Biochemist: The target is the UPF0235 protein GTO63_10360 from Chloroflexota.

Target sequence: MESKPGDSISFHDRERDPSGAEEDAAVFTVRVVPRASSNVIVGMDGEMLKVKVTASPKKGEANHALVKLLAKVLGVRKNQVEILSGHTARRKVVRVEGLRKSAVLQRIHDQ

Starting minibinder: SLALMKRLIKFLGSENEMAIFLAYYEKGRLKKSVKKRVGKYFSKKELDEVLAEYKRMLKNDGFYNEANQ

Structural biologist: However plausible they seem, all the structures and binding effects here are computed, not measured.

Biochemist: The first design changes Ile20 to Trp and Tyr24 to Trp in the binder's second helix. Both touch target Val27, and Tyr24 also meets target Ser19 and Leu84. What happens?

Structural biologist: The pair is strongly disfavored by the calculation. No reliable complex emerges, perhaps because two bulky indoles cannot fit against the target's strands. We keep the starting design as the parent sequence.

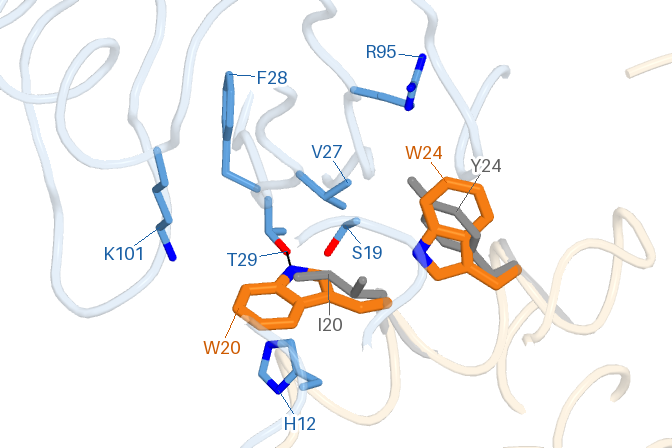
Ile20 to Trp and Tyr24 to Trp near target Val27, with old side chains gray, new ones orange and target residues blue. These views use one predicted model apiece and draw its polar contacts as dashes; a bond that most other predictions lack is treated as absent in the text.

Biochemist: What about Glu15 to Ser, Lys31 to Ala, Arg37 to Ala and Phe63 to Leu? Glu15 pairs with target Arg91, Lys31 touches target Gly20, Phe63 touches target Arg90, and Arg37 has no lasting partner.

Structural biologist: Together they are predicted to be neutral, so the parent sequence stays. The binder repositions, and none of the new residues holds a contact. The lost interactions may contribute little in this arrangement.

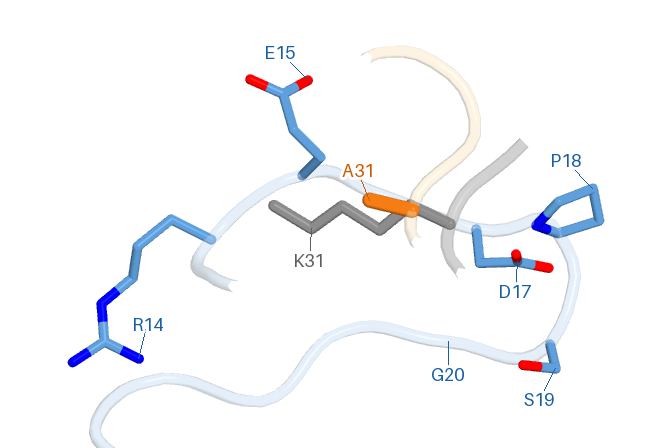
Lys31 to Ala near target Pro18, Ser19 and Gly20.

Biochemist: Take Asn16 to Arg, Glu17 to Trp, Lys31 to Arg and Arg37 to Tyr. Asn16 hydrogen-bonds to target Thr29 and Glu47, while Glu17 grazes target His12.

Structural biologist: This comes out far behind in the prediction. In a shifted complex, Trp17 reaches target Phe11 and His12, Tyr37 meets Ile9, and Arg31 brushes Glu22. Arg16 pairs with target Glu47 but loses Thr29 and approaches positively charged Lys101, which may outweigh the gains.

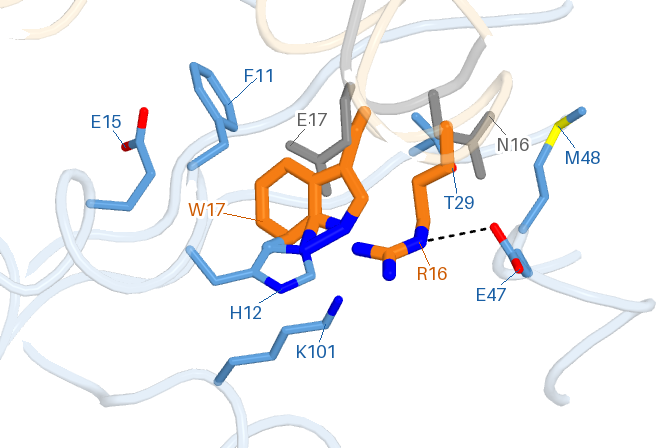
Asn16 to Arg and Glu17 to Trp near target His12, Thr29 and Glu47.

Biochemist: And Asp61 to Trp with Tyr64 to Leu? Asp61, in the fourth helix, binds target Arg90 and Arg91; Tyr64, in the following loop, lies against target Pro57 and Thr88.

Structural biologist: They are expected to reduce affinity. The binder moves, Trp61 merely rests on target Arg90, and Leu64 loses touch. Removing an acid from this arginine-rich patch plausibly contributes.

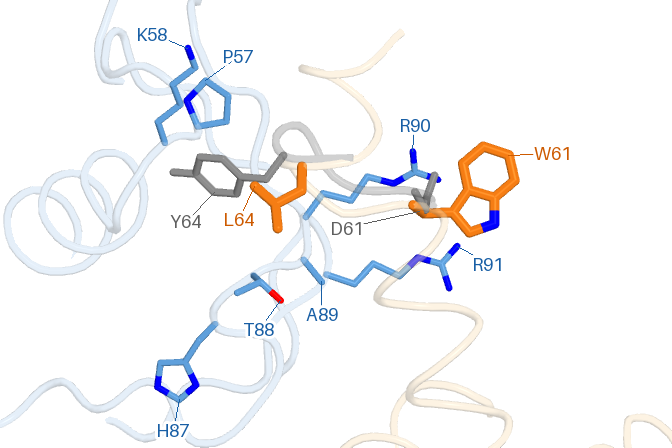
Asp61 to Trp and Tyr64 to Leu near target Pro57, Arg90 and Arg91.

Biochemist: How about Asn16 to Ser, Ala19 to Glu, Gly62 to Glu and Tyr64 to Phe? Ala19 only skims target Thr29 and Val93, and Gly62 skims target Arg90.

Structural biologist: The design is predicted to bind better and becomes the parent sequence. As the binder resettles, Ser16 keeps a hydrogen bond to target Thr29, Glu19 touches Thr29 and forms a salt bridge with Arg91, and Phe64 meets Arg90. Glu62 has no stable partner. Complementary charge may help, but no replacement is isolated.

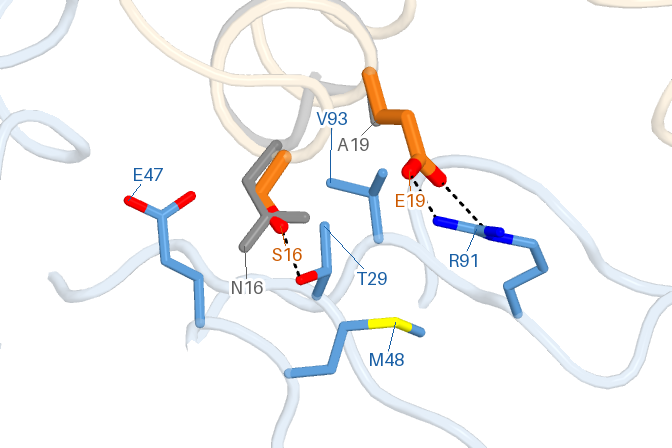
Asn16 to Ser and Ala19 to Glu near target Thr29, Glu47 and Arg91.

Biochemist: Now Ala23 to Arg, Val34 to Ile, Leu58 to Ala and Asn68 to Ser. The first three contact target Val93, Phe11 and Ala89 respectively; Asn68 is free.

Structural biologist: The calculation disfavors this heavily and gives no dependable placement. Arginine may be too long and charged for the space beside target Val93, while Ala58 offers less nonpolar surface.

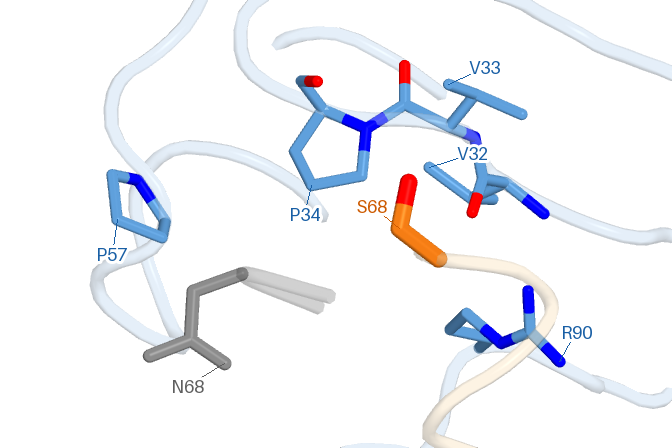
Asn68 to Ser, overlaid on the parent's pose, near target Pro34, Pro57 and Arg90.

Biochemist: What of Glu19 to Gly and Tyr24 to Arg? Glu19 has its new contacts, and Tyr24 covers target Val27 and Leu84.

Structural biologist: Predicted binding is much worse, again without a trustworthy complex. Glycine removes the salt bridge and can loosen a helix, and arginine probably covers that hydrophobic patch poorly.

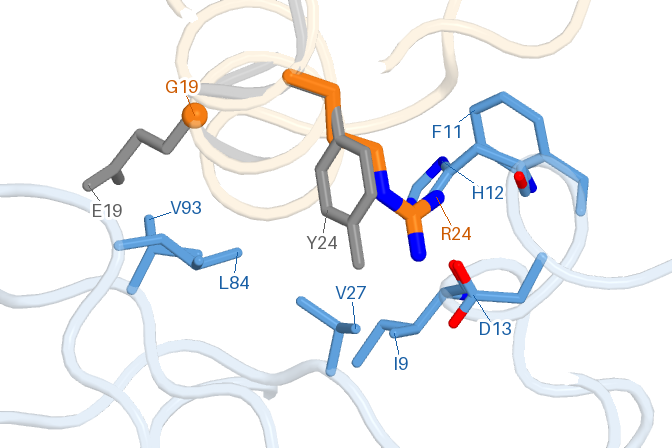
Glu19 to Gly and Tyr24 to Arg, overlaid on the parent's pose, near target Val27, Leu84 and Val93.

Biochemist: Consider Glu26 to Asp in the second helix and Val50 to Met in the fourth. Neither has a persistent target contact.

Structural biologist: These come out ahead in the prediction and join the parent sequence. Both remain off the interface, yet binder Tyr54 now hydrogen-bonds to target Ser85, and binder Leu58 reaches target Gly86. The helices may settle differently, though the contacts don't reveal how.

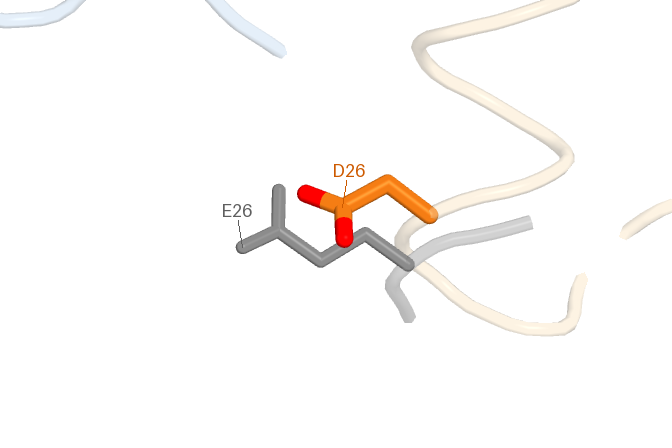
Glu26 to Asp, with no target residue close enough to draw.

Biochemist: Next are Glu17 to Tyr, Ile20 to Lys, Phe21 to Asp and Phe64 to Tyr. Glu17 sits near like-charged target Glu47. Ile20 contacts target Phe11, Val27 and Phe28, Phe21 shares that Phe11, and Phe64 now touches target Pro57.

Structural biologist: The set is predicted to be severely deleterious, and the binder finds no convincing position. Burying charges at 20 and 21 against hydrophobic residues is a likely cost.

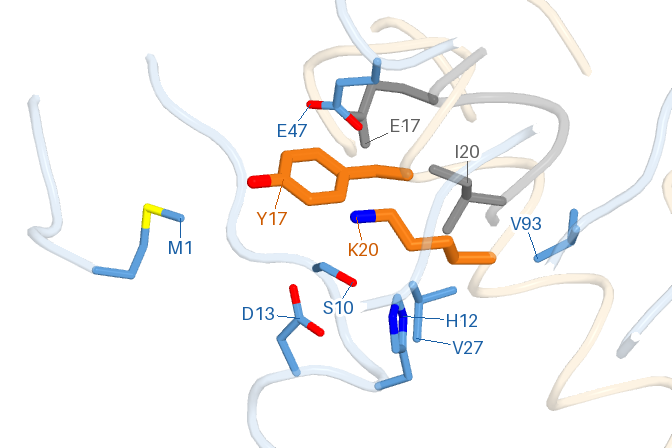
Ile20 to Lys and Glu17 to Tyr near target His12, Val27 and Glu47.

Biochemist: Suppose the binder takes Phe11 to Val, Tyr24 to Lys, Tyr41 to Phe and Asn68 to Phe. Its Phe11 touches target Ile9, Tyr24 meets target Phe11, Val27 and Leu84, and the others lack partners.

Structural biologist: That is predicted to bind worse. Val11, Phe41 and Phe68 make no lasting contact. Lys24 keeps target Val27 and pairs with target Glu15, but the binder shifts, and its Ile20 and Phe21 leave target Phe11. The salt bridge apparently cannot repay the lost hydrophobic packing.

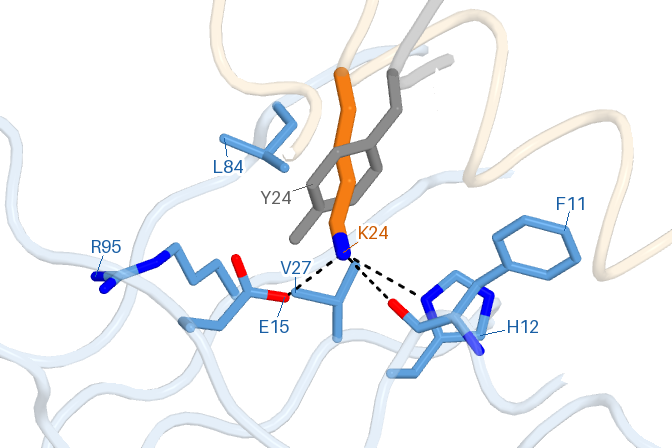
Tyr24 to Lys near target Phe11, Glu15, Val27 and Leu84.

Biochemist: What if those same binder side chains change differently: Phe11 to Met, Ile20 to Thr, Phe21 to Asn and Tyr24 to Thr?

Structural biologist: A large drop in affinity is expected. The binder moves, although Met11 keeps target Ile9, Asn21 keeps target Phe11, and Thr20 touches Val27, Phe28 and Val93. Thr24 hardly reaches target Val27 and Leu84. Smaller, polar side chains probably bury this surface less effectively.

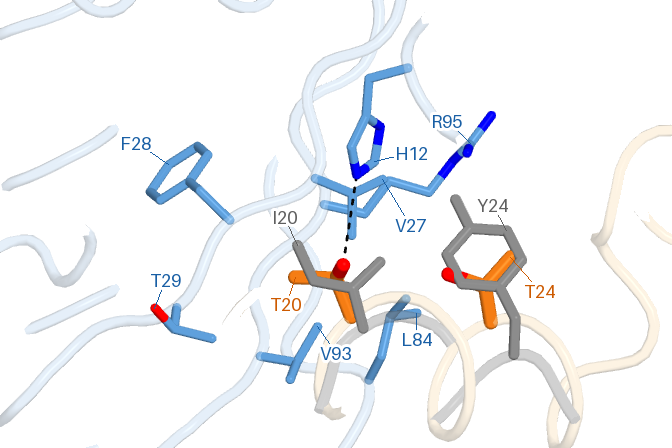
Ile20 to Thr and Tyr24 to Thr near target Val27, Phe28 and Leu84.

Biochemist: And Ser33 to Glu with Leu58 to Glu? Ser33, in the third helix, is unengaged; Leu58 rests against target Gly86 and Ala89.

Structural biologist: The calculation disfavors them. Glu33 stays free. Glu58 retains both neighbors and hydrogen-bonds to the backbone of target Gly86, but binder Tyr54 loses its packing against target Ser85. That bond may not compensate for partly burying a carboxylate.

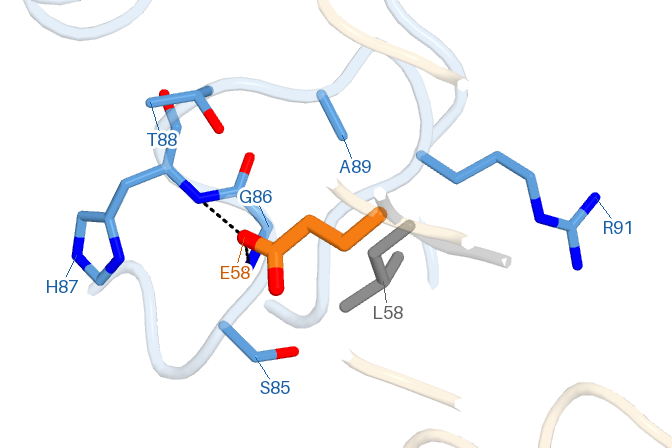
Leu58 to Glu near target Ser85, Gly86 and Ala89.

Biochemist: Then Glu17 to Gln, Glu19 to Ile, Ala23 to Ser and Phe64 to Ala? Their target neighbors are Glu47, Thr29, Val93 and Pro57 respectively.

Structural biologist: The design falls far behind in the prediction. Gln17 removes the like-charge pairing, and Ile19 and Ser23 keep their neighbors, but Ala64 loses contact. The binder slides, taking its Ile20 and Phe21 off target Phe11, which may explain part of the loss.

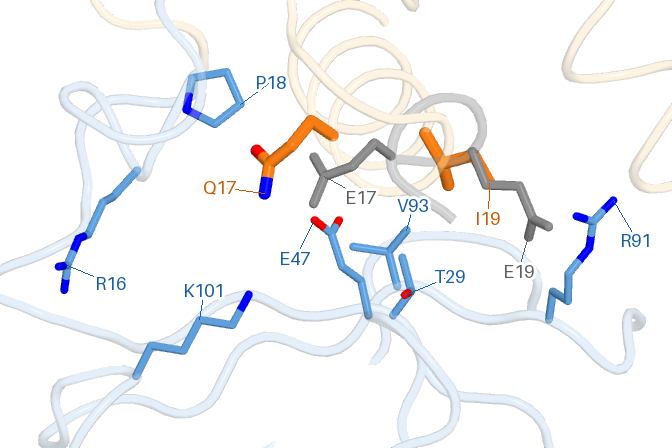
Glu17 to Gln and Glu19 to Ile near target Thr29, Glu47 and Arg91.

Biochemist: Consider Ile20 to Tyr, Tyr24 to Val, Met57 to Gln and Asp61 to Glu. Beyond the hydrophobic pair, Met57 grazes target Arg91, while Asp61 pairs with target Arg31 and hydrogen-bonds to the backbone of Arg90 and Arg91.

Structural biologist: They are expected to reduce affinity sharply. Tyr20 reaches target Phe11, Val27 and Leu84, but Val24 touches nothing steadily. Gln57 still grazes target Arg91, and Glu61 pairs with it instead of Arg31. Binder Ser16 loses target Thr29. Moving the ring along the helix seemingly fails to preserve the fit.

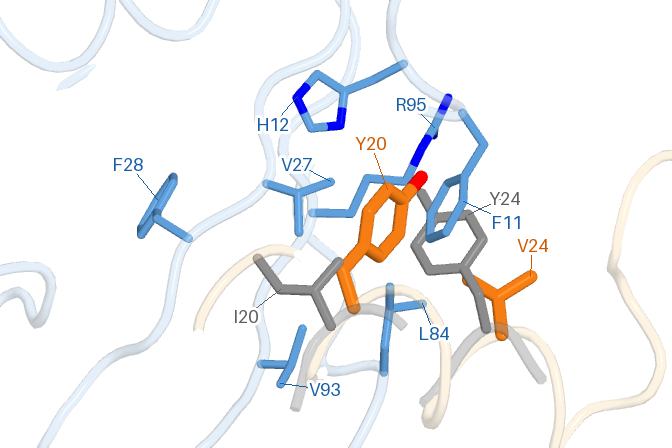
Ile20 to Tyr and Tyr24 to Val near target Phe11, Val27 and Leu84.

Biochemist: What about Ala23 to Glu and Phe63 to Leu? Ala23 faces target Val93, and Phe63 now nestles among target Val32, Pro34, Pro57, Ala62, Ala89 and Arg90.

Structural biologist: The prediction is strongly deleterious, with no credible complex. Glutamate may suit target Val93 poorly. Leu63 appeared in a neutral design earlier, but the ring then touched only target Arg90, so it could matter more now.

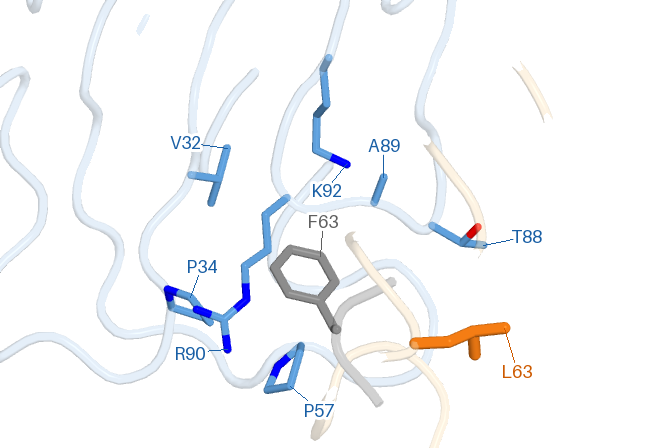
Phe63 to Leu, overlaid on the parent's pose, near target Val32, Pro34 and Pro57.

Biochemist: And binder Phe11 to Glu with Lys35 to Met? The phenylalanine, in the first helix, touches target Ile9; Lys35 has no partner.

Structural biologist: Predicted affinity is essentially unchanged, so neither is kept. Glu11 still meets target Ile9. With the binder repositioned, its Tyr41 also reaches Ile9 and its Arg37 bonds to the backbone of target Ser10, possibly compensating for the ring.

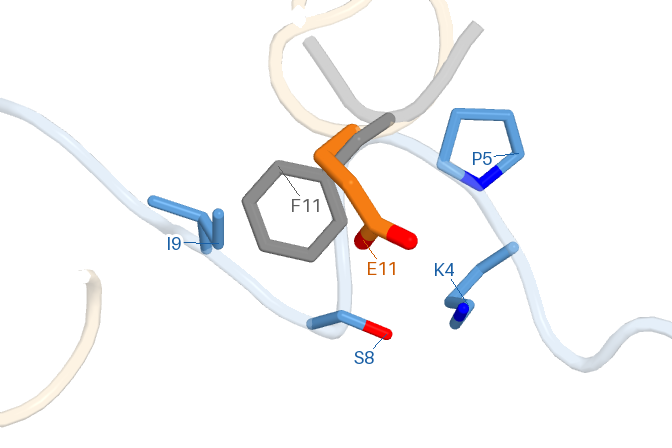
Binder Phe11 to Glu near target Pro5, Ser8 and Ile9.

Biochemist: Which design is best overall?

Structural biologist: The one carrying Ser16, Glu19, Asp26, Met50, Glu62 and Phe64. It is predicted to bind better than the start, with a confidently modelled interface.

Its sequence is: SLALMKRLIKFLGSESEMEIFLAYYDKGRLKKSVKKRVGKYFSKKELDEMLAEYKRMLKNDEFFNEANQ

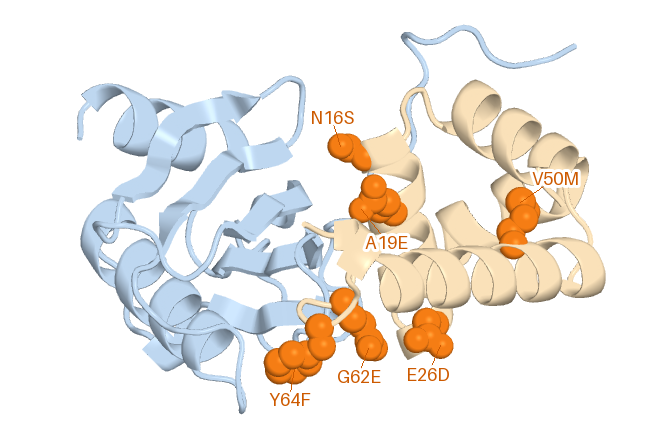
The final complex, with the target pale blue, the binder pale orange and side chains differing from the start as orange spheres.

Biochemist: So what does this target want?

Structural biologist: The predictions favor a hydrophobic face on the binder's second helix: branched Ile20 and aromatic Phe21 and Tyr24 over the patch formed by target Phe11, Val27, Phe28 and Leu84, with small Ala23 against Val93. Alongside, they favor compact, polar Ser16 and acidic Glu19 near target Thr29.

Farther along, they favor nonpolar Leu58 at target Gly86 and Ala89, and short, acidic Asp61 by target Arg31 and Arg90. Binder Tyr54 and Glu62 hydrogen-bond to target Ser85 and Thr88, while aromatic Phe63 and Phe64 cover the region around target Pro57. Binder position 11 appears more tolerant.

They argue against charging, shrinking or enlarging the hydrophobic face, or trading its packing for new polar contacts. Since the replacements all came in groups, these preferences for individual positions remain inferences.